The target was large ribosomal subunit protein uL18 from Candidatus Saccharibacteria, possibly represented by a single domain. Its binding site was a mostly helical surface with adjoining loops, where alanines and aromatic residues lay among charged side chains.

Target sequence: MNSLKKKIHNSNLRKNRVRAKISGTPERPRLSARISNLHVSAQIIDDTTHQTIASVTTVGQKTAKGNLTEKATWVGNEIAKKAKANKVKQVAFDRGDKKYHGRIKALADAARAGGLEF

Starting antibody Fv: VH: EVQLVQSGAEVKKPGESLKISCKGSGYLSISLSIAWVRQMPGKGLEWMGMIMVYFGTPIYSPSFQGQVTISADKSITTAYLQWSSLKASDTAMYYCARDDVLKDIPFDYWGQGTLVTVSS VL: DIVMTQTPLSSPVTLGQPASISCRSSQSLLDIFGENRLSWLQQRPGQPPRLLIYRASNRASGVPDRFSGSGAGTDFTLKISRVEAEDVGVYYCMQLFSAPYTFGGGTKVEIK

Predicted complex (target, then binder):
Amino acid sequence: MNSLKKKIHNSNLRKNRVRAKISGTPERPRLSARISNLHVSAQIIDDTTHQTIASVTTVGQKTAKGNLTEKATWVGNEIAKKAKANKVKQVAFDRGDKKYHGRIKALADAARAGGLEF
Amino acid sequence: EVQLVQSGAEVKKPGESLKISCKGSGYLSISLSIAWVRQMPGKGLEWMGMIMVYFGTPIYSPSFQGQVTISADKSITTAYLQWSSLKASDTAMYYCARDDVLKDIPFDYWGQGTLVTVSS
Amino acid sequence: DIVMTQTPLSSPVTLGQPASISCRSSQSLLDIFGENRLSWLQQRPGQPPRLLIYRASNRASGVPDRFSGSGAGTDFTLKISRVEAEDVGVYYCMQLFSAPYTFGGGTKVEIK
């Protein structure tokens, strides 16, 4: 029976389509977030020039305390501050995975509270 | 249960400084944000800005940037709104309100308001 | 800044009759998680604002079920199915899509 293989294949296709739709421009750069076991990071990227406009990481940051959700909240706040300093208001948020959890949502909610639109 | 208790009404003269407070009772959350909202006499509501209390990072409405200072003391879960030099046009009711980013129910608790009257 | 436009400015209502308040935003309030970042507040005379509805349609704790919110994107509605005397006050919509957060101009509900 091919049901499980089809389900896995269809999930992979959906992930690829989401990633392919998200491309940063100078007017609406890409906000990309990464969450590891211990750390959270985010970048604002102009994909037309391959330049990172702003970046935040919890690696080496004493002020970024707590669990991963709390670190994500801090990163969202800080990336929005840096975006404002670089005159970025609108971003294309890169959601890679169709399943979405409190850590990425915490980052996104804090970034939106900081004035980013997405 | 969280309650927001604001400092009492103020009567001031133009040019004087003022710092009003909003004290949250209860547990300090890393995601706790306290916002300040102005209501001029007979007018609607205006969001002035907010502060993530744990981080001490304020965000201002462009209309209030440079006009007021928003700060916090996380050790007592208190946010502050401060003027270095009051104007008669600062006469208004000032509310604080809670936004806990992680609970996704914004502005669910409001302070009682602090009436600020600025007159010669 | 996102502009919030409320109509009507005043809504005199016969006791026990419905009231309906419209709120329009200058851009969509639908976020990437599928939530409309719109709240409704009530301010009774002499009182601070009180949260009624969050995320367009969710009643806050302790809010009677005669209050309901609906709408999406740029168009939102608050309905009071049967206005009671305690419902007199000013109602505000508020966007929480992005800072600076902004309010509608308010709608005064009063008993005629």

Every structure and outcome described here came from computation, and no binding was tested experimentally. Binder residues carry H: for the heavy chain or L: for the light chain, and target residues have no prefix. Numbering is sequential along each chain. Each step was compared with the parent, the best design up to that point.

In the starting model, CDR-H2 lay across Trp74, Asn77, Lys81, Ala113 and Gly114, while CDR-H3 met Lys105, Ala106 and Asp109. On the light chain, L:Ile32 rested against Phe93 and Phe118, and L:Phe33 against Lys105 and Ala108.

Step 1 introduced L:S98E in CDR-L3, and the variant was predicted to bind worse. L:Ser98 had sat against Glu117, but with glutamate there the complex could not be modelled reliably. A longer, negative side chain may have been repelled by the target's acid. The parent was retained.

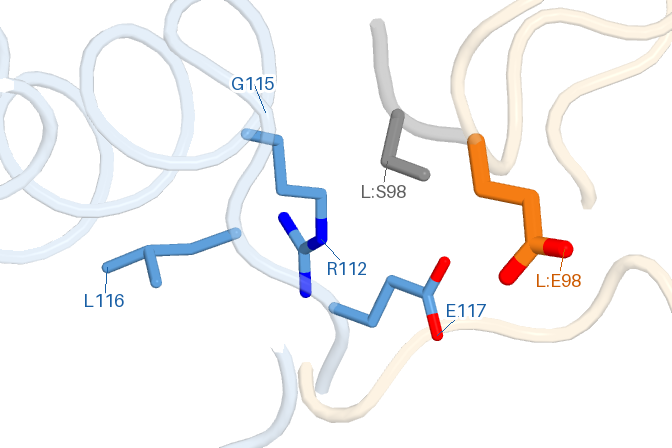
L:S98E is shown near Arg112, Gly115, Leu116 and Glu117, with the old side chain in gray, the new one in orange and target residues in blue. Each close-up shows one of several predicted models, with close polar atoms joined by dashes; the description keeps to bonds found in a majority of the models.

Step 2, L:F97R in the same loop, was predicted to be helpful. L:Phe97 had leaned on Glu117 and Phe118 and made a backbone hydrogen bond to Arg112. The arginine instead hydrogen-bonded to the Phe118 backbone, which may have outweighed bringing its positive charge near Arg112. Contacts also shifted elsewhere: H:Ile30 reached Thr73, H:Ile59 reached Gly115, H:Met52 moved from Asn77 to Ala113, and L:Gln27 lost its hydrogen bond to Glu117. The benefit may therefore have included a change in how the Fv sat. This variant became the parent.

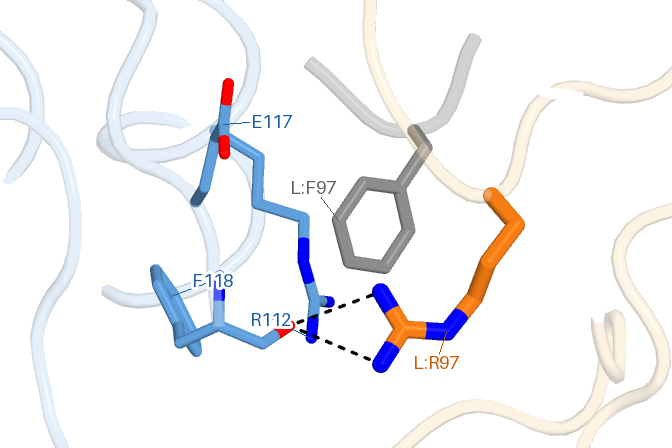
L:F97R is shown with Arg112, Glu117 and Phe118.

Step 3 paired H:F55L in CDR-H2 with H:L102V in CDR-H3 and was inferior by the score. H:Leu55 kept the phenylalanine's contacts with Trp74 and Asn77 and added backbone hydrogen bonds to Asn77 and Lys81. The shorter H:Val102 retained Thr69 but no longer reached Ala106. L:Arg37 gained a salt bridge with Asp109, while H:Met52 lost Ala113. Removing an aromatic ring beside Trp74 was a plausible cost, although the two mutations were not separated. Neither was kept.

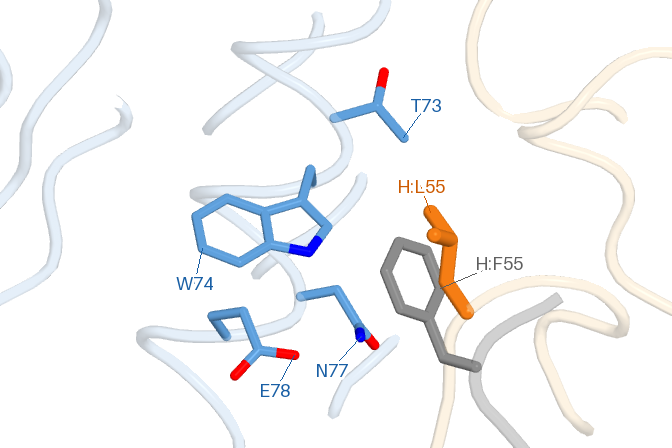
H:F55L is shown beside Thr73, Trp74, Asn77 and Glu78.

In step 4, H:S33I in CDR-H1 and H:V101I in CDR-H3 gave a design predicted to bind better. H:Ser33 had made no consistent contact, and its replacement only grazed Ala113. H:Val101 had touched Asp109 alone, whereas H:Ile101 also covered Ala106 and Ala110. Alanines leave room on a helix face for a larger nonpolar partner, so the contacts suggested a role for H:Ile101 without isolating it. Both mutations were carried forward.

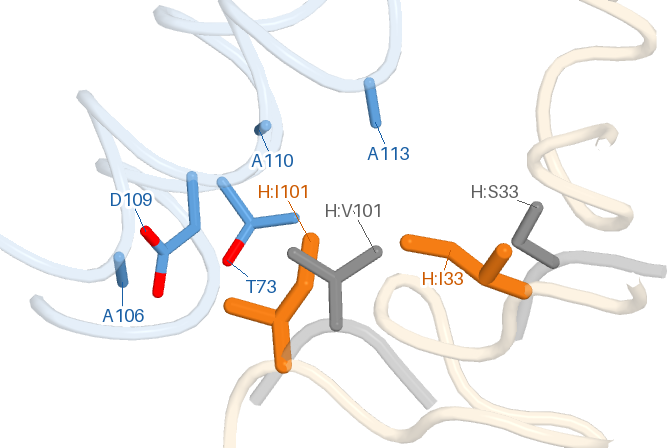
H:V101I and H:S33I are shown with Thr73, Ala106, Asp109, Ala110 and Ala113.

Step 5 combined H:I101K with L:I32L in CDR-L1 and was predicted to be harmless, though no improvement. The lysine stayed against Asp109 but gave up both alanines, and L:Leu32 kept Phe93 while losing Phe118. Meanwhile, H:Asp104 no longer lay close to the similarly charged Asp109. Relief of that repulsion may have offset the lost packing. The parent was unchanged.

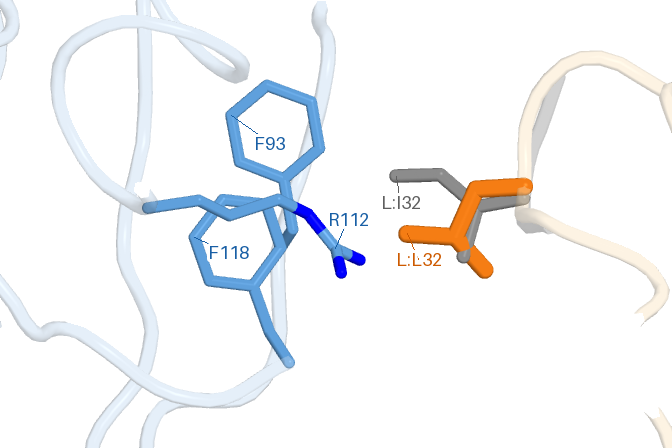
L:I32L is shown with Phe93, Arg112 and Phe118.

Step 6, H:L102T, was about level with the parent by the score. In this parent the leucine contacted only Thr69, and threonine did the same, while L:Arg37 formed a salt bridge with Asp109. A large hydrophobic side chain thus appeared unnecessary here. The mutation was not adopted.

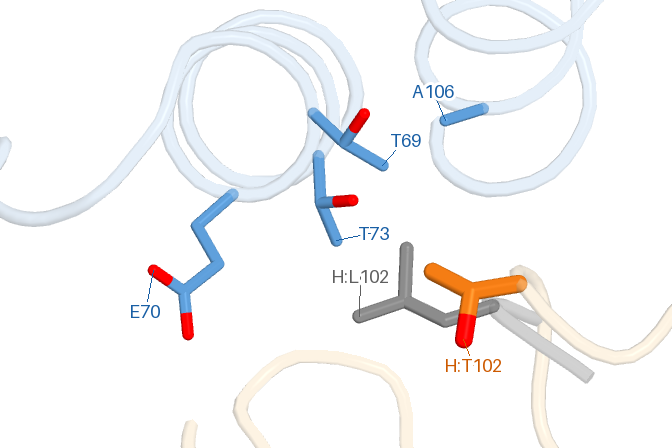
H:L102T is shown among Thr69, Glu70, Thr73 and Ala106.

Step 7 made L:R97L, which was predicted to be harmful. The hydrogen bond to the Phe118 backbone disappeared, leaving only a faint contact with Arg112, and H:Ile101 lost Ala106. Leucine removed the pairing of positive charges, but its side chain cannot donate a hydrogen bond. The result suggested that the bond was worth more than the repulsion cost, and L:Arg97 stayed.

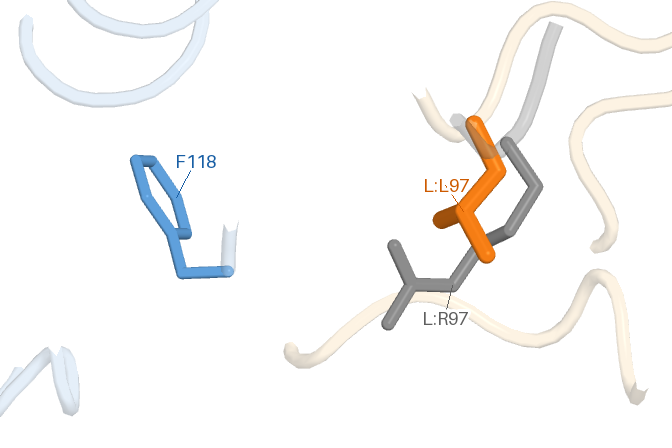
L:R97L is shown next to Phe118.

Step 8 brought together H:T57R in CDR-H2, H:L102S in CDR-H3 and L:G34D in CDR-L1, and was superior by the score. H:Arg57 preserved the threonine's hydrogen bond to Asn77, lay along Lys81 and also bonded to the Gly114 backbone, spanning two helices. H:Ser102 let go of Thr69, and L:Asp34 brushed Arg95 where glycine had made no lasting contact. Around Lys105, H:Asp104 added packing and L:Glu35 added a salt bridge, although the positive L:Arg55 also came close. Either the reach of H:Arg57 or the extra acidic partner for Lys105 could have contributed. All three mutations passed into the new parent.

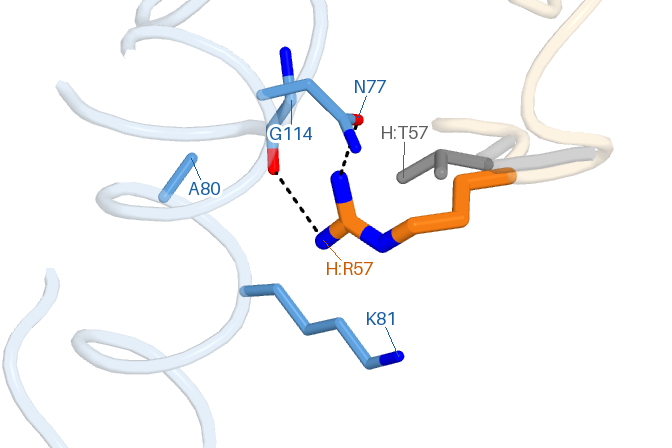
H:T57R is shown with Asn77, Ala80, Lys81 and Gly114.

With H:I30H in CDR-H1, the step 9 variant was predicted to bind worse. H:Ile30 had fitted against Glu70, Thr73 and Trp74, but histidine only skimmed the first two. H:Arg57 also came near the positive Lys84. The flat, more polar ring probably matched this patch less well than a branched aliphatic group, and the isoleucine was retained.

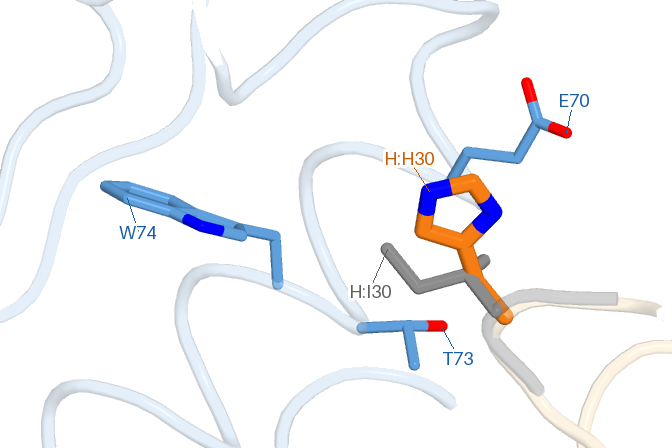
H:I30H is shown against Glu70, Thr73 and Trp74.

Step 10, H:I30T with H:R57Y, was far inferior by the score. The smaller H:Thr30 held Thr73 but lost Glu70 and Trp74. H:Tyr57 made neither of the arginine's hydrogen bonds, left Lys81 and scarcely reached Ala113. Thinning two parts of the interface at once probably accounted for the size of the drop. Both mutations were discarded.

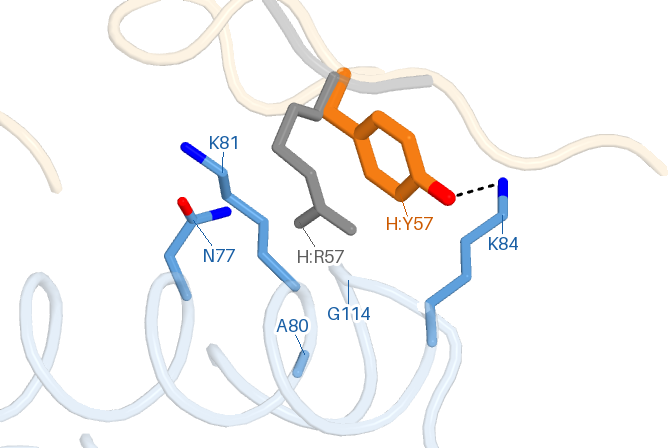
H:R57Y is shown with Asn77, Ala80, Lys81, Lys84 and Gly114.

In step 11, H:I59T in CDR-H2 and L:R37W in CDR-L1 were together predicted to be very harmful. In the parent, H:Ile59 covered Ala113 and Gly114, and L:Arg37 sat near the like charge of Lys105. The variant had no dependable placement on the target, so its contacts could not explain the result. Lost nonpolar cover and the bulk of tryptophan were both possible causes. The parent stood.

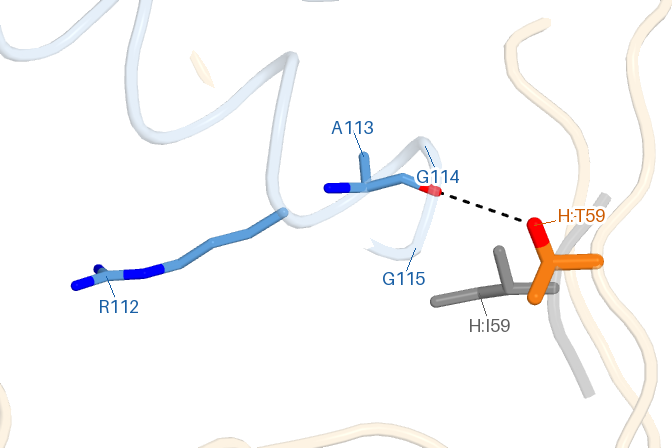
H:I59T is shown near Arg112, Ala113, Gly114 and Gly115.

Step 12 introduced H:F55M, H:R57N and H:D104I, and the design was predicted to bind far worse. Methionine kept Trp74 and Asn77 and added Thr73. Asparagine kept Asn77 and Lys81 but did not reach the Gly114 backbone. In CDR-H3, H:Ile104 made no stable contact, forfeiting the salt bridge with Lys105. H:Ile30 also came away from Thr73 and Trp74. New packing by H:Met52, H:Ile59 and H:Ile101 apparently did not make up for these losses, and the set was rejected.

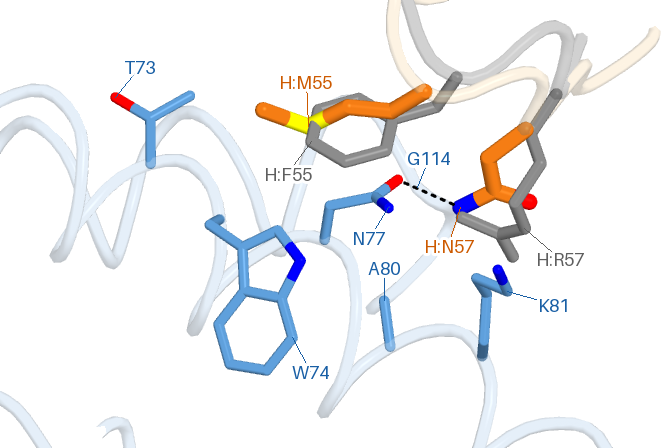
H:R57N and H:F55M are shown with Thr73, Trp74, Asn77, Ala80, Lys81 and Gly114.

The step 13 combination of H:I30L, H:F55N and L:R97F was greatly inferior by the score. It replaced both residues that lay against Trp74, along with the arginine bonded to Phe118. No trustworthy bound arrangement emerged, so disruption of these two patches was only an inference, and no single mutation could be blamed. None was carried forward.

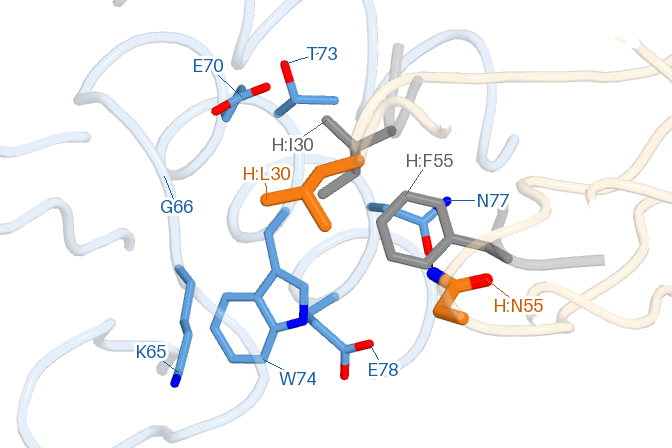
H:I30L and H:F55N are shown with target residues including Glu70, Thr73, Trp74 and Asn77.

Step 14 joined H:S31M in CDR-H1 with H:I101A and L:R97K, and predicted binding was much worse. H:Ser31 had lightly touched Thr73, H:Ile101 had covered Ala106, Asp109 and Ala110, and L:Arg97 had bonded to Phe118. The new complex was too uncertain for contacts to be assigned. Alanine would be expected to cover less of the helix, and lysine keeps arginine's charge without its hydrogen-bonding geometry, but neither was tested alone. The parent was kept.

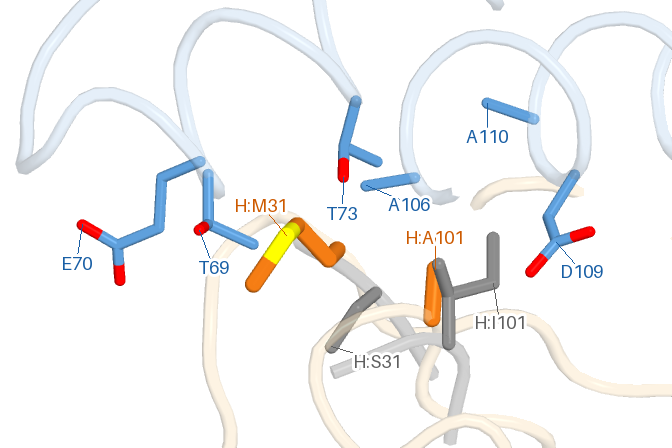
H:I101A and H:S31M are shown with Thr69, Glu70, Thr73, Ala106, Asp109 and Ala110.

The best design overall was that of step 8, carrying H:S33I, H:T57R, H:V101I, H:L102S, L:G34D and L:F97R. It was predicted to bind far better than the start, and its interface was modelled with confidence.

Final sequence: VH: EVQLVQSGAEVKKPGESLKISCKGSGYLSISLIIAWVRQMPGKGLEWMGMIMVYFGRPIYSPSFQGQVTISADKSITTAYLQWSSLKASDTAMYYCARDDISKDIPFDYWGQGTLVTVSS VL: DIVMTQTPLSSPVTLGQPASISCRSSQSLLDIFDENRLSWLQQRPGQPPRLLIYRASNRASGVPDRFSGSGAGTDFTLKISRVEAEDVGVYYCMQLRSAPYTFGGGTKVEIK

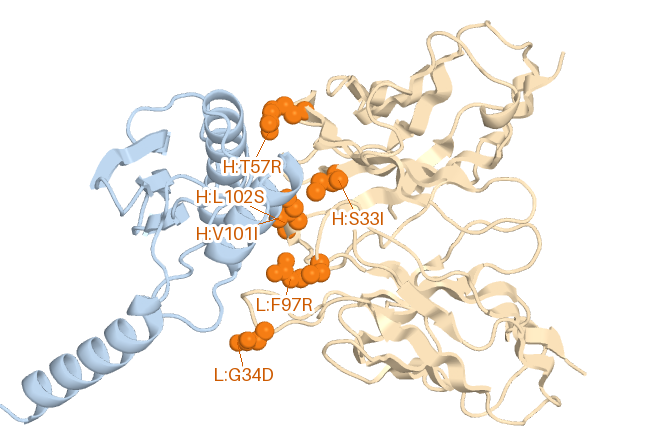
The whole final complex is shown with the target in pale blue, the binder in pale orange and side chains that differ from the start as orange spheres.

Taken together, the predictions favored nonpolar cover of the helices: a branched H:Ile30 and an aromatic H:Phe55 at Trp74, with H:Met50, H:Met52, H:Ile59 and H:Ile101 over the alanine-rich stretch from Ala106 to Gly114. L:Ile32 and L:Phe33 extended this cover to Phe93, Phe118 and Ala108. The preferred polar contacts came from H:Arg57 and L:Arg97, long donors that reached the target backbone, and from the acidic H:Asp104 and L:Glu35 at Lys105. A small polar residue was tolerated in place of H:Leu102. Single mutations argued against an acid facing Glu117, histidine in place of H:Ile30 and leucine in place of L:Arg97. With less certainty, because the mutations came in groups, the predictions also disfavored the tested replacements of H:Phe55, H:Arg57, H:Ile59, H:Asp104 and L:Arg37.